# Shaping a minibinder for an Acinetobacter protein

A tyrosine sits on a loop of our target, beside a helix lined with leucine and isoleucine, offering a partner both an aromatic ring and a hydroxyl group. The target is ABC-three component system middle component 5 from Acinetobacter, and the partner is an 83-residue minibinder.

Target sequence: MLIYSPAFDLSHCIFRIFFIINSFSENTSIEIDKIRIIDFYLSYPGCVNDFKFPEDMRDIKNEFKEISKEYRDPINHKITFQRISILQKKAISSLLSLGYIDIDSYKKGEVKRTSKKFSSDIKDKLSNFSFYGNYNLPLILVITFLNIELKGEKGLKARSGLMEYRYEHS

Starting binder: KKWNLDVKDPENSKLVFALFLAALSGDKEEMLEKLEEAKKSKEAIEGTKRMARIFIYYFKKGGKLPDQKEKIKILKYILKELD

Backbone model:
């Protein structure tokens, strides 16, 4: 029996990506692959228990331990991440088409927000968006992962195991 | 550190969340509006202070974001406004 996952709902994915890109300033440019990895952990917060946190961030892992008891994890993290890729790229492309993402940065594989203001309706939906009840975990998760570089032995690709890093880092 | 806001009223929890989303995105007008609303409740004030201190802590540990220093300034402004 297949269990429906909101992770594979395009509208939900657009909303998750919106949330992520609103967690950094319009002058900041972030790699698309980084946003995709963050979105995966936002969709499946229990998976942070398998994430290899930097030594100076190990205390954050203990705080995520309780959330993993409330949320269902995918059977295979890497396969699920590969399957959600098309949806994530569609969501980012939709935000680009709506004028929220800078085209030049997008051509370089990065997301930089434009100065386009969100409507009051979108702002209200973002303000009421809660992934984890009375936890401030969504913002903290996004900020924590934004502070880790994408590439290298100490990067998000290596620590998550969601993407191959050995052949594409140079 | 604790990741729980320790905010029991769902409306205050949403308000604190909206405040920090606006602050982190650089939407100063929205941030100031939510901050003034938060001042109306002791629970929202304390939740906002707690969250600001948590974010400052993690921004200082990371050190990788280009807007990190600006974000720390915004978070310190929020703390000063609630003192």
């Amino acid at each position: 029996m297949l269990i429906y996952s909101p992770a594979f709902d395009l509208s939900h994915c657009i909303f998750r990506i919106f949330f992520i890109i609103n967690s950094f300033s319009e002058n900041t440019s972030i790699e698309i692959d980084k946003i995709r990895i963050i979105d995966f952990y936002l969709s499946y917060p229990g998976c942070v228990n398998d994430f290899k946190f930097p030594e100076d961030m190990r205390d954050i892992k203990n705080e995520f331990k309780e959330i993993s008891k409330e949320y269902r994890d995918p059977i295979n993290h890497k396969i699920t991440f590969q399957r959600i890729s098309i949806l994530q790229k569609k969501a980012i492309s939709s935000l680009l088409s709506l004028g929220y993402i800078d085209i030049d940065s997008y051509k370089k594989g990065e997301v930089k927000r434009t100065s386009k203001k969100f409507s009051s309706d979108i702002k209200d939906k973002l303000s009421n968006f809660s992934f984890y009840g009375n936890y401030n975990l969504p913002l903290i998760l996004v900020i924590t992962f934004l502070n880790i570089e994408l590439k290298g032995e100490k990067g998000l690709k290596a620590r998550s195991g969601l993407m191959e890093y050995r052949y594409e880092h140079s | 550190k604790k990741w729980n806001l320790d905010v029991k009223d769902p409306e205050n929890s949403k308000l604190v969340f909206a405040l920090f989303l606006a602050a982190l995105s650089g939407d100063k007008e929205e941030m100031l509006e939510k901050l003034e609303e938060a001042k109306k409740s002791k629970e929202a004030i304390e939740g906002t202070k707690r969250m600001a201190r948590i974010f400052i802590y993690y921004f200082k540990k990371g050190g990788k974001l280009p807007d990190q220093k600006e974000k720390i300034k915004i978070l310190k402004y929020i703390l000063k406004e609630l003192d």

All structures and binding outcomes here come from a model, and none has been measured. Each mutant makes one substitution in the template, meaning the best design so far.

## 1. What does Lys61Ile do?

Lys61, on the binder's third helix, rests against target Asp56. With isoleucine there, computed binding goes down sharply. The model finds no reliable placement for this mutant, so there are no new contacts to read. A flexible, positive side chain plausibly suits the acidic neighbor better than a branched hydrocarbon.

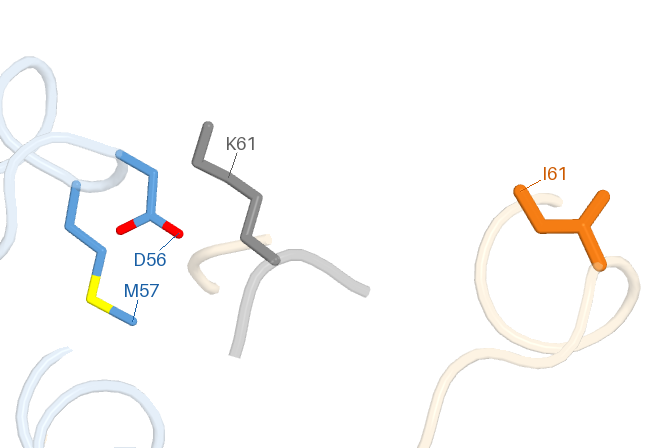
Lys61Ile laid onto the template's pose near target Asp56 and Met57, with the old side chain gray, the new one orange and target residues blue. Here and below, any dashes link polar atoms that lie close in one sampled model; the text counts only contacts that most of the models share.

## 2. How does Lys14Thr fare?

Lys14, on the binder's first helix, only grazes target Ser127 and Asn128. Threonine is predicted to be harmful, and the bound arrangement becomes uncertain. Such faint contacts hardly explain the loss, though threonine's short reach and poor fit in helices may contribute.

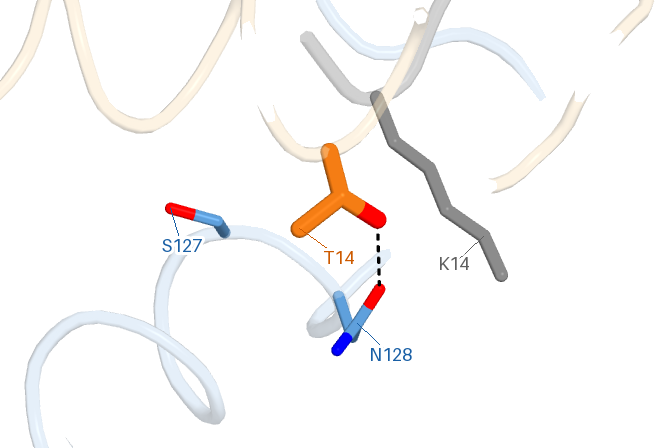
Lys14Thr beside target Ser127 and Asn128.

## 3. What happens with Lys71Ser?

Lys71, on the binder's fourth helix, just reaches target Ser25. Shortening it to serine is predicted to be very harmful. No dependable complex emerges, and the cause may lie within the binder, since serine tends to destabilize helices.

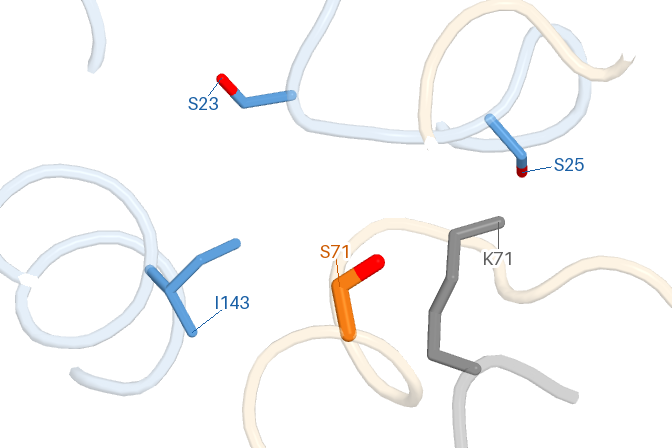
Lys71Ser laid onto the template's pose near target Ser23, Ser25 and Ile143.

## 4. What about Lys71Gln?

The same lysine, with its glancing contact to target Ser25, now becomes glutamine. Computed binding goes up, and this mutant becomes the template.

Gln71 merely brushes target Ser23, but elsewhere binder Asp6 gains hydrogen bonds to target Asn136 and the backbone of Tyr135. The benefit may therefore be indirect. Unlike serine, glutamine removes the charge while keeping a long, helix-friendly side chain.

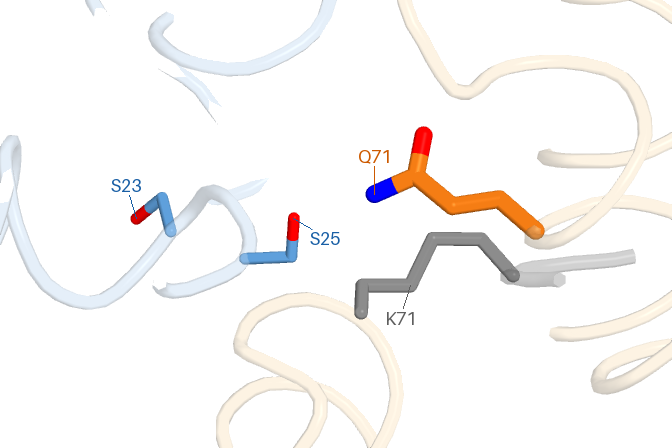
Lys71Gln beside target Ser23 and Ser25.

## 5. What does Lys14Arg change?

In this template, binder Lys14 hydrogen-bonds to target Asn128 and lies against Tyr135, the loop tyrosine. Arginine is predicted to be harmful. It touches both residues and hydrogen-bonds to Tyr135, but the bond to Asn128 disappears, as do those from binder Asp6. Its larger charged group may disturb how the loop meets the binder.

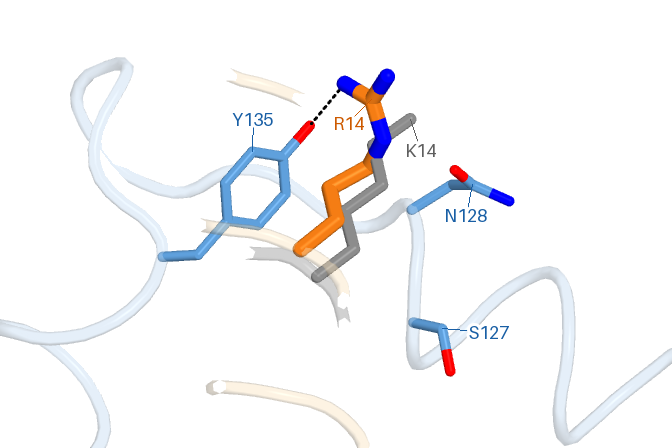
Lys14Arg among target Ser127, Asn128 and Tyr135.

## 6. How does Lys61Tyr compare?

Binder Lys61, still against target Asp56, is swapped for an aromatic residue. Computed binding goes down. Tyr61 scarcely reaches Asp56, binder Trp3 loses a backbone hydrogen bond to target Glu63, and binder Leu5 shifts from target Leu137 and Ile140 to Asn136. Both replacements for Lys61 remove a positive charge, which suggests that the charge matters.

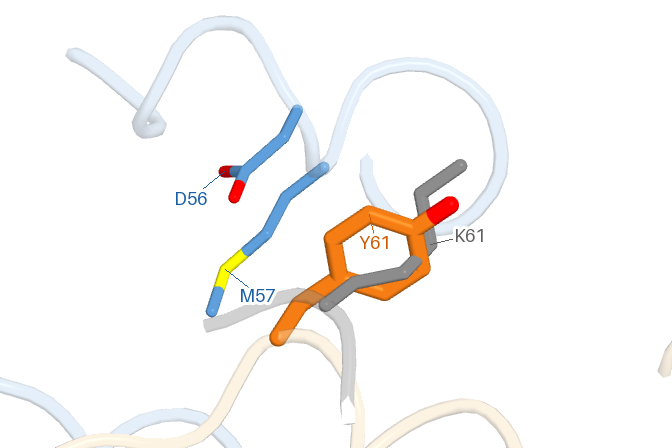
Lys61Tyr beside target Asp56 and Met57.

## 7. What follows from Phe17Asn?

Phe17, on the binder's first helix, nestles against target Phe19, Leu126, Ser127 and Leu139. Asparagine is predicted to be helpful and joins Gln71 in the template.

Asn17 hydrogen-bonds to the backbones of target Ser127 and Tyr135 and also leans on that tyrosine. Binder Leu21 picks up the contact with target Leu139. These gains apparently outweigh losing the ring, binder Asp6's bonds to the target backbone and binder Leu5's contact with target Leu137. Even beside a greasy patch, backbone groups can offer partners to a small amide.

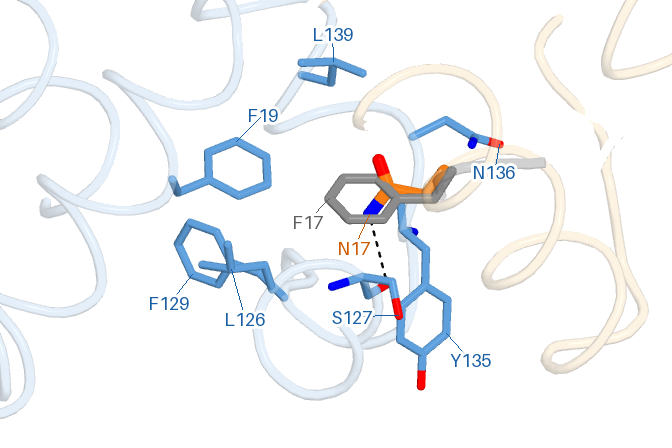
Phe17Asn among target Phe19, Leu126, Ser127, Tyr135 and Leu139.

## 8. What is the effect of Phe59Gly?

Phe59, on the binder's third helix, contacts target Ile143 and Asn147. Removing its side chain is predicted to be harmless, but brings no gain, so the template keeps phenylalanine. Gly59 retains only a trace of contact with Asn147. New contacts from binder Lys64 to target Ile148 and Glu149 may compensate.

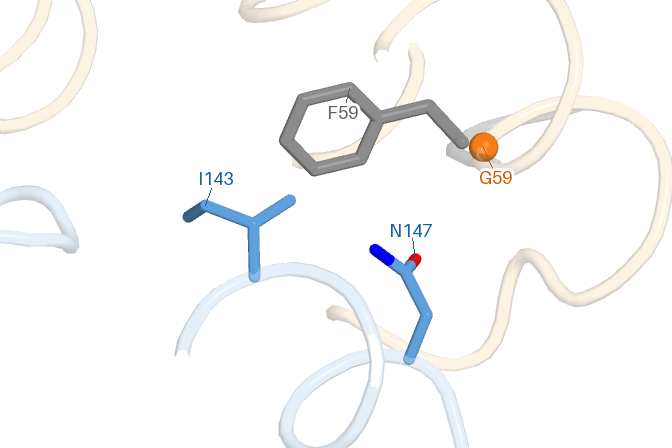
Phe59Gly beside target Ile143 and Asn147.

## 9. How does Lys14Arg behave in this template?

With Asn17 in place, binder Lys14 lies against target Asn128 and Tyr135. Arginine leaves computed binding about level and is not kept. It preserves both contacts and adds a hydrogen bond to Asn128. The difference from mutant 5 may be that binder Asp6's bonds to the target backbone are already gone, leaving less to disrupt.

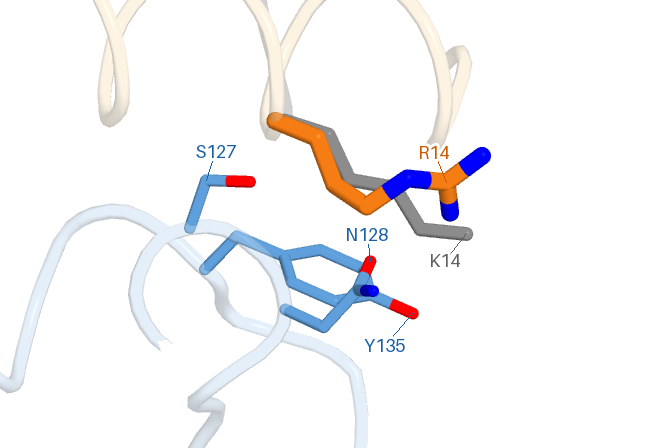
Lys14Arg near target Ser127, Asn128 and Tyr135.

## 10. What does Leu21Met do?

Leu21, on the binder's first helix, meets target Phe19, Leu126, Ser127 and Leu139. Methionine is predicted to be harmless, and the template stays as it is. Met21 keeps the hydrophobic partners and trades target Ser127 for Asn22, so either nonpolar side chain seems able to cover this patch.

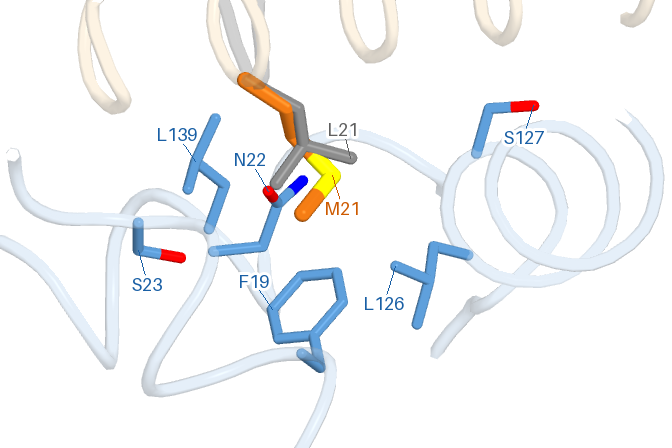
Leu21Met among target Phe19, Asn22, Leu126, Ser127 and Leu139.

## 11. How does Ser25Met fare?

The binder's Ser25 touches target Asn22, while its backbone hydrogen-bonds to target Arg113. Computed binding is essentially unchanged with methionine, so serine stays. Met25 keeps those interactions and also rests on target Arg113 and Phe118. The backbone bond, which either residue can make, may matter more than the added surface.

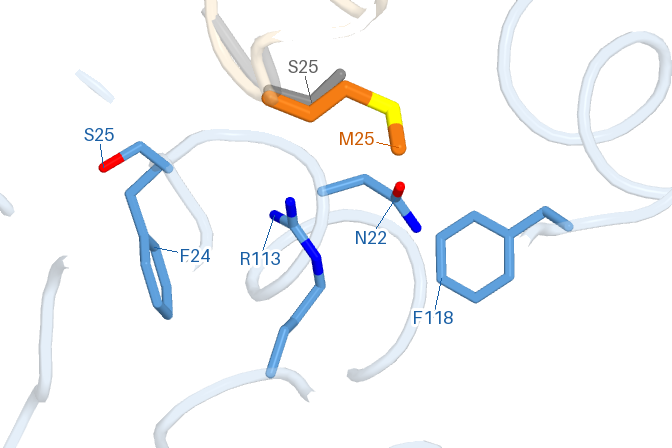
Binder Ser25Met near target Asn22, Arg113 and Phe118.

## 12. What happens with Pro10Ile?

Pro10, early in the binder's first helix, skims target Tyr135. Isoleucine is predicted to be harmful, despite making fuller contact with that tyrosine. Contacts shift elsewhere too, with binder Tyr57 moving its hydrogen bond from the backbone of target Asp56 to Asp59. These changes offer no clear explanation, though proline may help define the start of the helix.

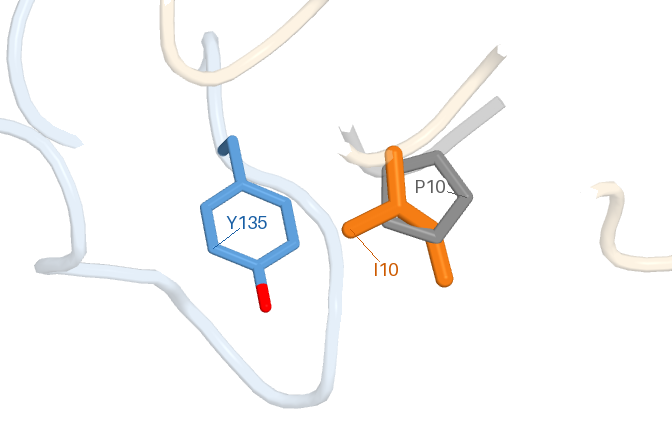
Pro10Ile beside target Tyr135.

## 13. What does Ser13Ala change?

One turn along, binder Ser13 sits against target Tyr135. Computed binding goes up with alanine, which enters the template. Ala13 has the same partner, so the contacts alone do not explain the gain. Alanine favors helices, and its methyl group may suit the aromatic neighbor better than a hydroxyl does.

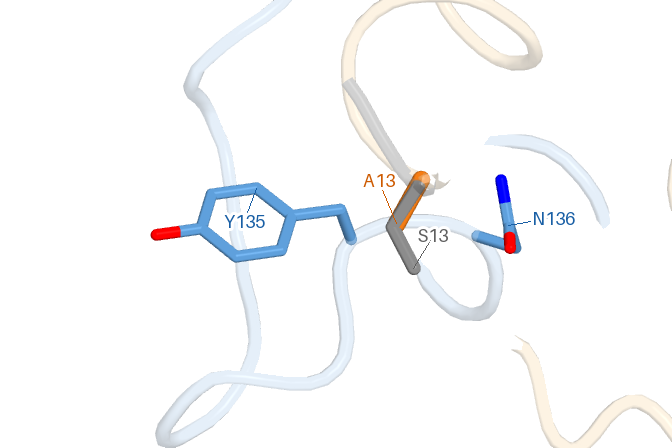
Ser13Ala beside target Tyr135 and Asn136.

## 14. What comes of Trp3Arg?

Trp3, in the binder's opening loop, lightly touches target Asp59 and Glu63. Arginine is predicted to be harmless, with no advantage that would carry it forward. It forms a salt bridge with Glu63 and a hydrogen bond to that residue's backbone. The cost of ordering a flexible side chain and shedding water may cancel their value.

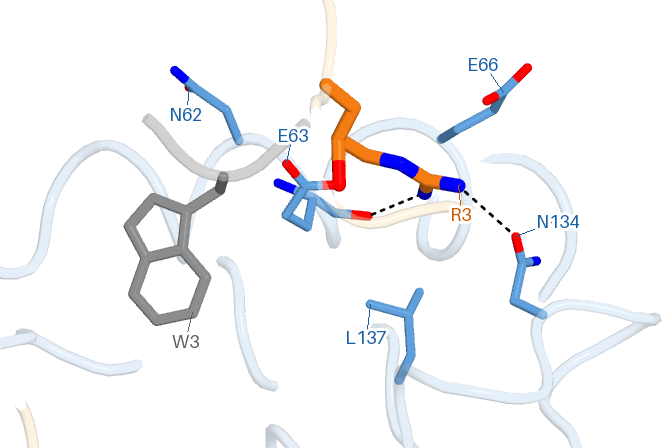
Trp3Arg, with the old binder laid onto the new pose, near target Asn62, Glu63 and Glu66.

## 15. How does Tyr58Ile compare?

Tyr58, on the binder's third helix, rests on target Met57 and Thr144. Isoleucine is predicted to be helpful and is kept.

Ile58 contacts target Ile60, Ile143 and Asn147. Binder Ile54 also gains contact with target Ile140, and binder Lys2 forms a salt bridge with target Asp59. The smaller hydrophobic side chain probably lets the helix settle against the target's isoleucines.

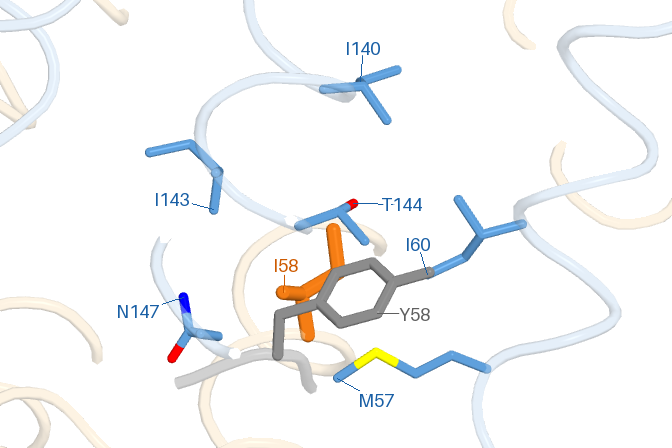
Tyr58Ile among target Met57, Ile60, Ile140, Ile143, Thr144 and Asn147.

## What does this target want from a binder?

The best design is Ser13Ala + Phe17Asn + Tyr58Ile + Lys71Gln. Its computed binding is far above the starting binder's, and its interface is predicted with confidence.

Final binder: KKWNLDVKDPENAKLVNALFLAALSGDKEEMLEKLEEAKKSKEAIEGTKRMARIFIYIFKKGGKLPDQKEQIKILKYILKELD

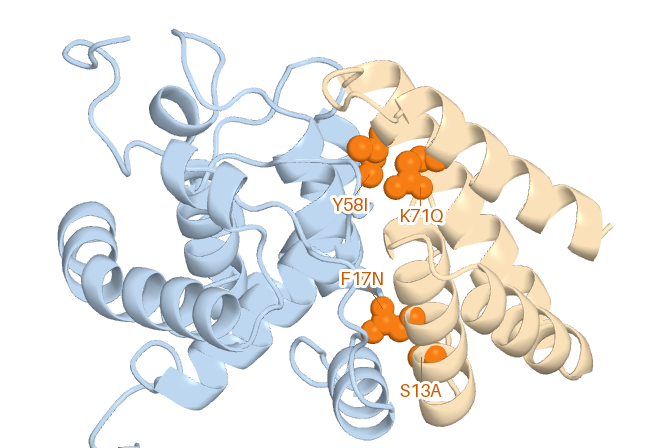
The final complex, with the target pale blue, the binder pale orange and side chains that differ from the start as orange spheres.

The predictions favor a hydrophobic center, with binder Leu21, Leu24, Met51, Ile54, Phe55 and Ile58 covering the surface around target Phe19, Leu139, Ile140 and Ile143. Binder position 58 prefers isoleucine to tyrosine, while position 21 accepts methionine and position 59 can lose its ring.

Near target Tyr135 and Ser127, they favor a small alanine at binder position 13, a long, positive lysine at 14 and an asparagine at 17 that can bond to the target backbone. Elsewhere they favor binder Lys61 beside the acidic target Asp56, and a long, neutral glutamine at 71.

They argue against isoleucine or tyrosine at 61, serine at 71, threonine at 14 and isoleucine in place of Pro10. Extra contacts from binder positions 3 and 25 bring no predicted gain, so a substitution is best judged by its effect on the whole interface.